Side-chain swaps in a minibinder against 2-C-methyl-D-erythritol 4-phosphate cytidylyltransferase

Target, the enzyme from Spirosomataceae: MKKYAIIVAGGSGSRMRSNLPKQFIEIGGLPVLMHTLIRFKEAFADINLILVLPDNQFDFWEELCQKHHFTVAHQLVKGGNSRFQSGKNGLSVIETDGIVAVHDGVRPFVSTDIIRESFEVAQEKGTAVVSVASKDSVRVNGQAIDRQTVRLIQTPQTFQVSIIKKAFETEELSTFTDDASVVEFAGFEINLIEGSYENIKITTPEDLEWAEIILKRNA

Starting binder, 68 residues: GRKYTPYLYIYDNEEEDGLYTATLALEDDDGDFEYYTDEFYADDDDDSAYVSFEVGGYIVRMPRELLR

Predicted complex (target, then binder):
Amino acid sequence: MKKYAIIVAGGSGSRMRSNLPKQFIEIGGLPVLMHTLIRFKEAFADINLILVLPDNQFDFWEELCQKHHFTVAHQLVKGGNSRFQSGKNGLSVIETDGIVAVHDGVRPFVSTDIIRESFEVAQEKGTAVVSVASKDSVRVNGQAIDRQTVRLIQTPQTFQVSIIKKAFETEELSTFTDDASVVEFAGFEINLIEGSYENIKITTPEDLEWAEIILKRNA
Amino acid sequence: GRKYTPYLYIYDNEEEDGLYTATLALEDDDGDFEYYTDEFYADDDDDSAYVSFEVGGYIVRMPRELLR
């Protein structure tokens, strides 16, 4: 069965207070986005990588690839004006059935074991969505809630291609937070798998400090 | 090393049915907090078992029945 990963990157970097889009900021001498693409290639040598970027970033990305001698094969796809539309654009270039992971380009530390499990579960059950429990207390109107029932959703979010393509035939709704919410709206069951608290989404300068620590520990 | 410890607080809006406020408090290793507050809707007429919303860059999924 064919394997695909749609890597979505399009954040402005406003929380970073930087002129450089956050996916291109370097950690350990390599852009965050390159770390992410490498991780998926390490999980599956035969994976088909689809990178969704704003089209005004294509030239800069190609410059970065030349600068870093980056040779991981991938297809560039123009991003949309929302996460939903960017996901839909990435899906549109997949012509053969298989399993597809949709992943945040600024989550460079997802483990290869989590990636492999997400594909295995999606192949078996149709969907696999990486999540972690809230680490500490959750309160609703002052009342403590069992934190195991409240999940912090991560990526990859992995689906059978036929399921997610069917789900994305809908009109975009303001209640959609992620690909899993679109698929669930279409009536498909969402299967959660255990992630890692180290599978951070890099959005702030503090996240970059943590990212450097993770890199040193894993070196 | 615990770099970020998230705490989540959700309150209904007493003036608008189905509107909630979520506050995410992120505690770093030094014990300093960074707070994010976002609003989200969870319509009472929706029979979905779960609600999802974003706060502080996190997507939260929880049983709808816990929002009373």

The site centers on two target strands, Ser137 to Val140 and Arg151 to Ile153, with neighboring loops and helices. In the starting design, binder Leu8 and Ile10 in strand 1 form backbone hydrogen bonds with target Ser137, Arg139 and Asn141. Binder Ile59 and Arg61 in strand 5 pair likewise with target Ile153 and Arg151. All structures and binding outcomes here are computed predictions rather than measurements. Each candidate is built on and compared with the parent, the best design so far, and every swap is in the binder.

The first candidate, p.Phe33Val, is predicted to leave the stability of the complex essentially unchanged. Neither the aromatic ring nor the smaller valine makes steady contact with the target from this strand 3 position. The starting design remains the parent.

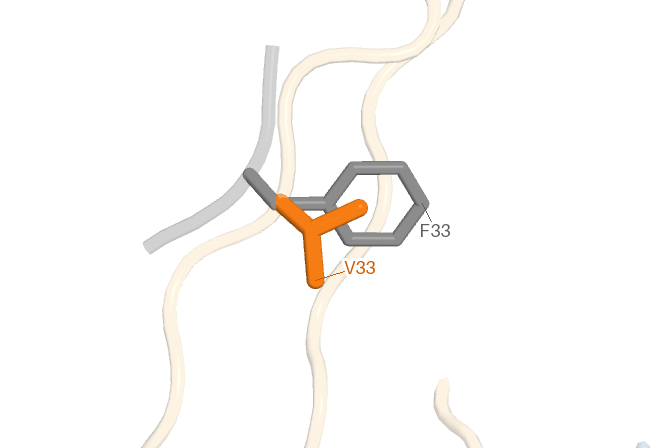
The p.Phe33Val swap, with the old side chain gray and the new one orange; target residues, blue in the close-ups, are too distant to appear. Each close-up shows one of several predicted models, with close polar atoms joined by dashes; some don't hold up in repeat predictions, and the text doesn't count them.

The pair p.Val60Leu/p.Leu66Trp appears neutral for predicted binding. In strand 5, Val60 only grazes target Val150 to Leu152, whereas leucine rests on target Val140. Loop residue 66 leaves target Ile145, and the tryptophan hydrogen-bonds to the target backbone at Ala133 while lying against Ala133, Ser134 and Val150 to Leu152. The binder also docks differently, so the new contacts may simply replace old ones. Neither swap is kept.

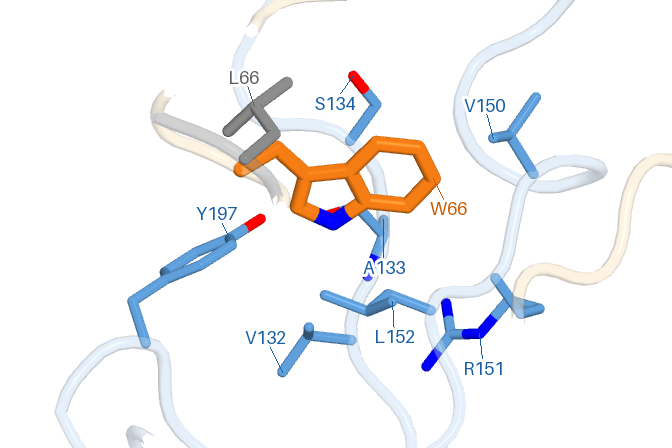
The p.Leu66Trp swap near target Ala133, Ser134 and Val150 to Leu152, with the old binder laid onto the new pose.

With p.Gly56His, predicted affinity is maintained. The loop glycine lies at the edge of contact with target Arg15, and histidine finds no steady partner. Nearby, binder Tyr58 loses its packing against target Leu152 at no evident cost. The parent stands.

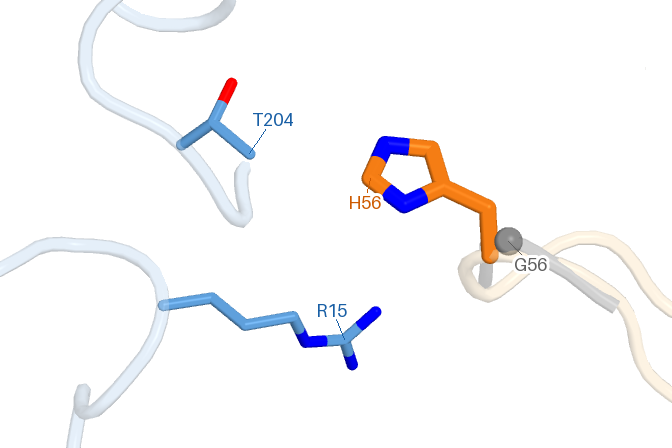
The p.Gly56His swap with target Arg15 and Thr204.

Adding p.Tyr7Thr/p.Leu66Met should make little difference to predicted binding. Tyr7 in strand 1 both hydrogen-bonds to and leans on target Asp136, while the shorter threonine contacts target Ser137 instead. Methionine preserves the hydrophobic contact of Leu66 with target Ile145, and binder Pro6 slips off target Lys135. The Tyr7 hydrogen bond seems dispensable in this combination, which is not carried forward.

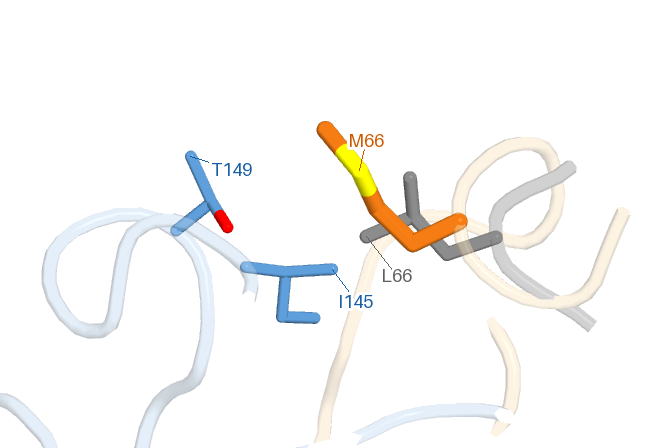
The p.Leu66Met swap with target Ile145 and Thr149.

Under p.Tyr36Val, the modeled interface is about as strong as before. This strand 3 tyrosine merely brushes target Thr204, so little is given up when valine loses touch with the target. Binder Pro6 again leaves target Lys135. The parent is retained.

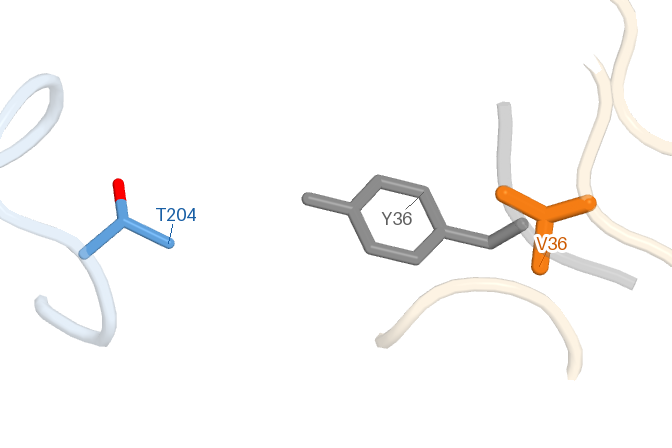
The p.Tyr36Val swap with target Thr204.

When p.Arg61Ile is introduced, predicted affinity holds. Besides its backbone bond to target Arg151, Arg61 lies against target Ile153 and forms a salt bridge with target Glu184. Isoleucine cannot make that bridge, and the binder adopts another pose in which the backbone of residue 61 pairs with target Arg139. The result therefore says little about the value of the bridge in the original pose. Arginine stays.

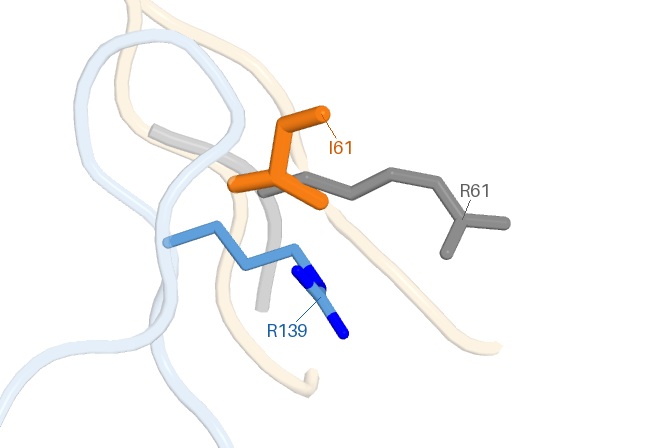
The p.Arg61Ile swap with target Arg139, the old binder laid onto the new pose.

The candidate p.Tyr7Phe/p.Ile59Met is predicted to destabilize the complex. Phenylalanine lacks the hydroxyl that Tyr7 can offer target Asp136. Methionine replaces a β-branched residue, well suited to a strand, that pairs with target Ile153 and fits against Ile153, Thr177 and Asp178. No reliable pose emerges, so the new contacts are unknown. The earlier tolerance of threonine at position 7 casts suspicion on Met59, but the two swaps are not separated. Both are dropped.

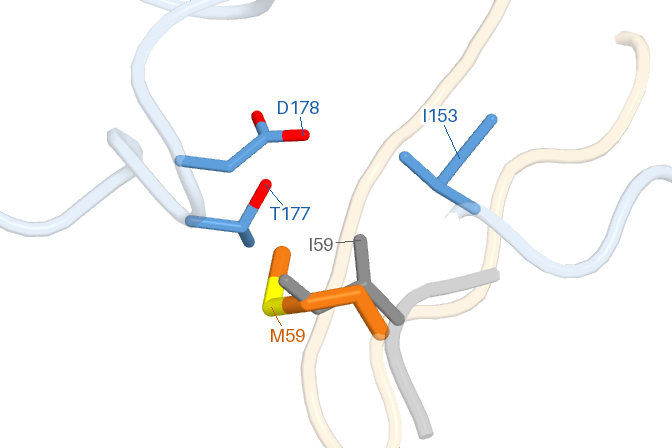
The p.Ile59Met swap with target Ile153, Thr177 and Asp178, the variant laid onto the parent's pose.

The swap p.Met62Phe amounts to a large loss in predicted binding. Met62 in strand 5 rests on target Val150, next to the backbone pairing made by binder Arg61. With phenylalanine, the binder cannot be placed with confidence. A plausible explanation is that flexible methionine fits a space that a rigid ring cannot, although both are hydrophobic. The parent keeps Met62.

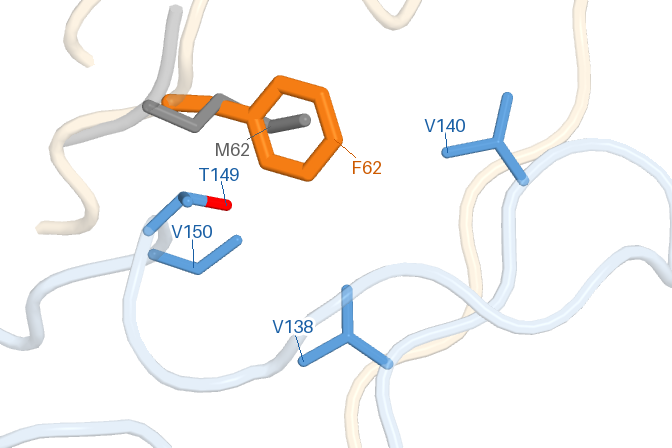
The p.Met62Phe swap with target Val138, Val140, Thr149 and Val150.

For p.Asp12Gly, computed affinity stays level. Residue 12 in strand 1 hydrogen-bonds to target Asn141 through its backbone, and glycine does the same without a side chain. A salt bridge appears between binder Arg2 and target Glu209 but brings no clear benefit. The swap is set aside.

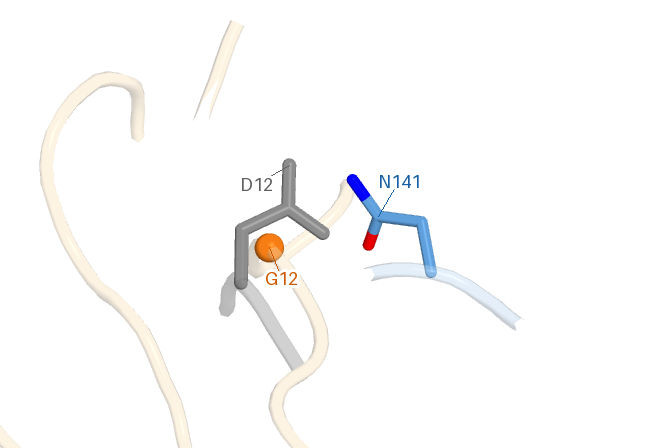
The p.Asp12Gly swap with target Asn141.

Introducing p.Lys3Val is expected to make binding neither tighter nor weaker. The long lysine in the N-terminal loop lies against target Trp210, whereas valine only skims target Lys135. That tryptophan contact seems to contribute little here, and the parent is unchanged.

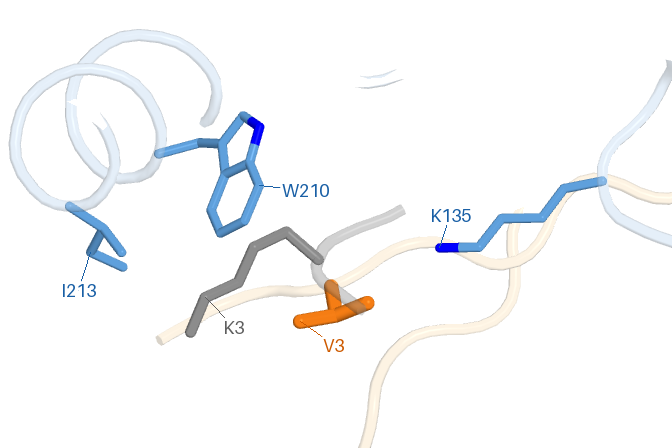
The p.Lys3Val swap with target Lys135, Trp210 and Ile213.

Under p.Gly57Ala/p.Ile59Val, the predicted interface keeps roughly its strength. Loop residue 57 remains marginal, with alanine grazing target Thr203 as well as Arg15 and Lys201. Val59 retains the backbone pairing with target Ile153 and the packing on Ile153 and Thr177, but no longer reaches Asp178. Binder Glu54 gains contact with target Thr177. The tolerance of valine is consistent with a preference for β-branching at position 59. Neither swap is adopted.

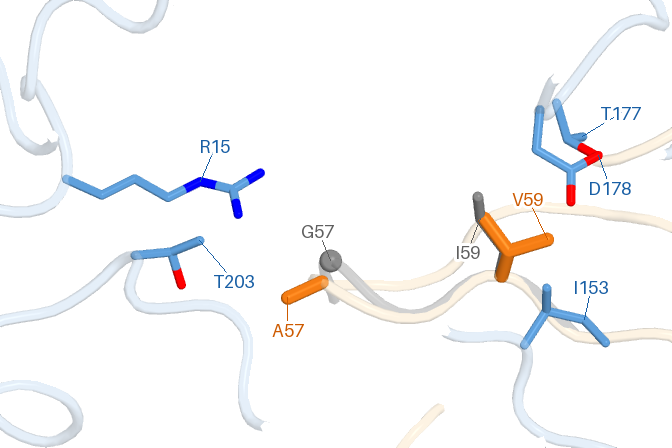
The p.Gly57Ala/p.Ile59Val swaps with target Arg15, Ile153, Thr177, Asp178 and Thr203.

With p.Arg2Leu/p.Leu8Met in the binder, predicted affinity rises. Arg2 in the N-terminal loop has no steady partner, whereas leucine settles against target Lys135 and Tyr197. Met8 keeps the backbone bonds to target Ser137 and Arg139 but loses the packing of Leu8 on Val138, and binder Ser52 leaves target Thr177. New nonpolar contact at position 2, with one less positive charge near target Lys135, could explain the gain, though neither swap is tested alone. This candidate becomes the parent.

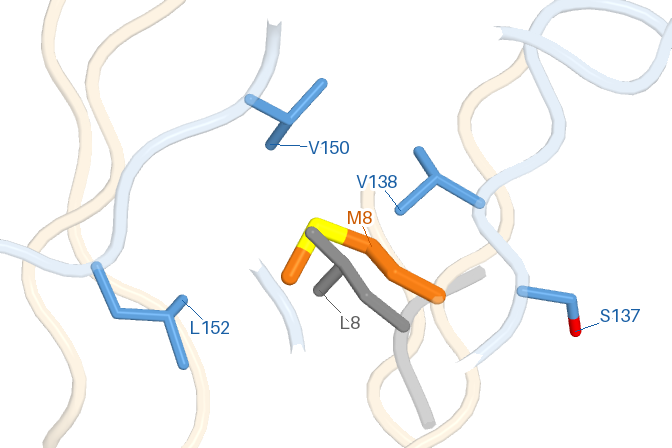
The p.Leu8Met swap with target Ser137, Val138, Val150 and Leu152.

On this background, p.Gly1Arg leaves the modeled complex about equally stable. The terminal glycine has only glancing contact with target Lys135, Tyr197, Glu198 and Trp210. Arginine just reaches target Glu198 and forms no salt bridge despite the opposite charge. Glycine is retained.

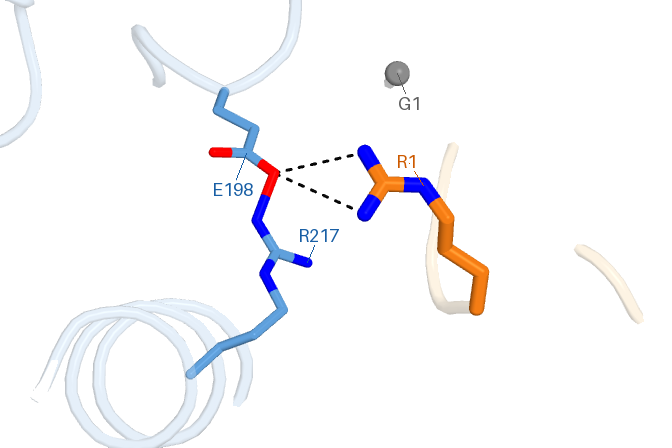
The p.Gly1Arg swap with target Glu198 and Arg217, the old binder laid onto the new pose.

The swap p.Leu67Phe represents a gain for predicted binding. Leu67 in the C-terminal loop hardly reaches target Val140 and Asn141, while phenylalanine packs against Val140. The larger ring probably covers hydrophobic surface that leucine leaves exposed. Phe67 joins Leu2 and Met8 in the new parent.

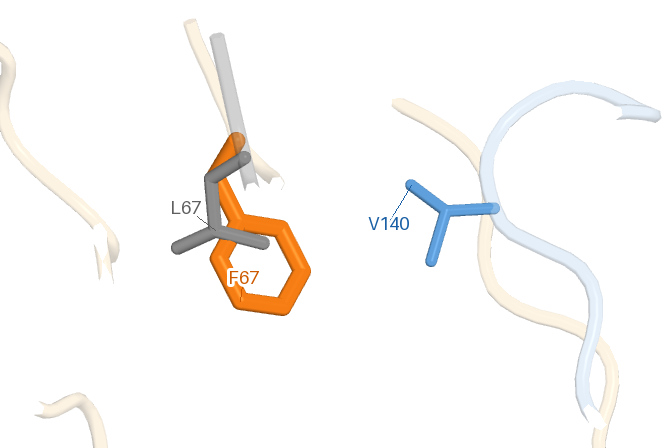
The p.Leu67Phe swap with target Val140.

With p.Pro6Met, predicted affinity improves. In the current parent, Pro6 in strand 1 makes only faint contact with target Asp136 and Ser137. Met6 forms backbone hydrogen bonds with both and lays its side chain on target Leu152, while binder Tyr7 stops packing on Asp136. Proline has no backbone NH to donate, so its replacement likely extends the strand pairing as well as adding hydrophobic contact. Met6 is carried into the parent.

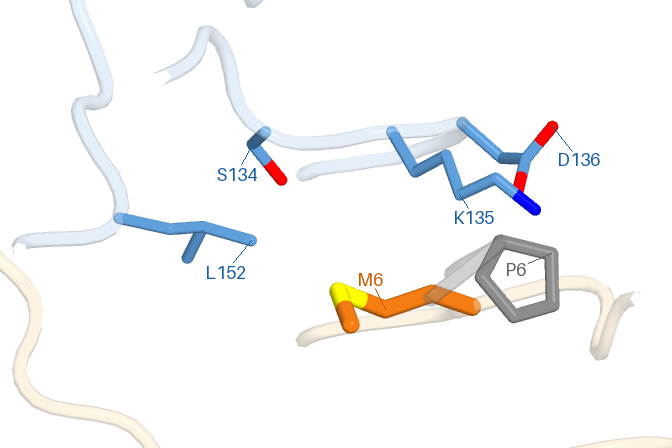
The p.Pro6Met swap with target Ser134, Lys135, Asp136 and Leu152.

Adding p.Gly57Asp should leave predicted binding much as it is. The loop glycine now has no steady target contact, whereas aspartate forms a salt bridge with target Arg15 and both hydrogen-bonds to and rests on target Thr203. The cost of stripping water from these polar groups may cancel their benefit. As with alanine earlier, the swap is not kept.

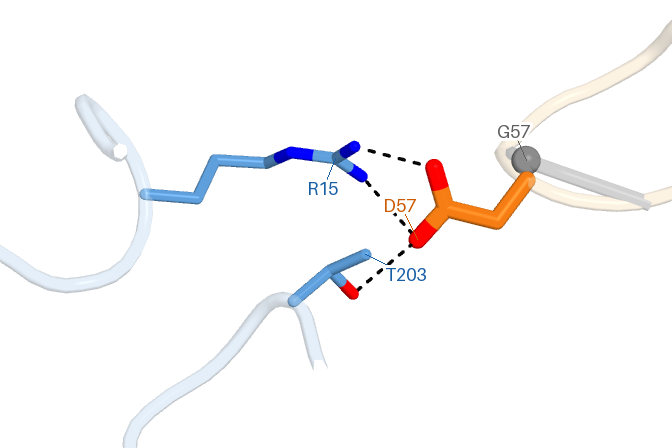
The p.Gly57Asp swap with target Arg15 and Thr203.

Under p.Tyr4Asp, the computed interface becomes neither clearly stronger nor weaker. Loop residue Tyr4 makes a backbone hydrogen bond to target Lys135, but aspartate only brushes Lys135 and Asp136. Binder Lys3 takes over the bond to Lys135 while leaving target Trp210. Binder Tyr7 gains packing on target Asp136 and Ser137, and Met6 loses its pairing with Ser137. These shifts appear to balance, and the parent stands.

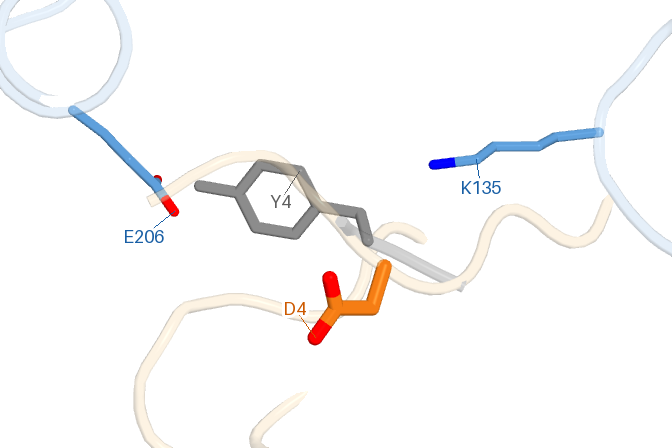
The p.Tyr4Asp swap with target Lys135 and Glu206.

The best design is p.Arg2Leu/p.Pro6Met/p.Leu8Met/p.Leu67Phe, which has a confidently modeled interface and far better predicted binding than the start.

Final binder: GLKYTMYMYIYDNEEEDGLYTATLALEDDDGDFEYYTDEFYADDDDDSAYVSFEVGGYIVRMPRELFR

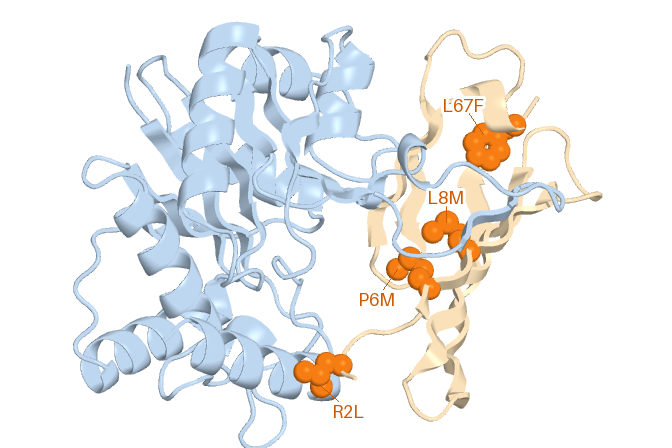
The final complex, with the target pale blue, the binder pale orange and the side chains that differ from the start as orange spheres.

The predictions favor a binder that pairs its backbone with both target strands. Binder positions 6, 8, 10 and 12 run along target Asp136 to Asn141, and positions 59 and 61 along target Arg151 to Ile153. Position 6 does better with methionine, which offers a backbone NH and reaches target Leu152, than with proline. Position 59 appears to suit isoleucine or valine against target Ile153 and Thr177, and position 62 flexible methionine against Val150. Arg61 bridges to target Glu184 in this pose, although its necessity is unresolved.

At the binder's ends, the predictions favor hydrophobic side chains. Phe67 covers target Val140 alongside binder Ile10. Leu2, whose benefit is seen only together with Met8, lies against target Trp210 and Ile213 in the final model. The swaps to avoid are phenylalanine at position 62 and, with less certainty about its cause, the combination of Phe7 and Met59. New charges at positions 1, 4 and 57 bring no predicted gain, even where a salt bridge forms.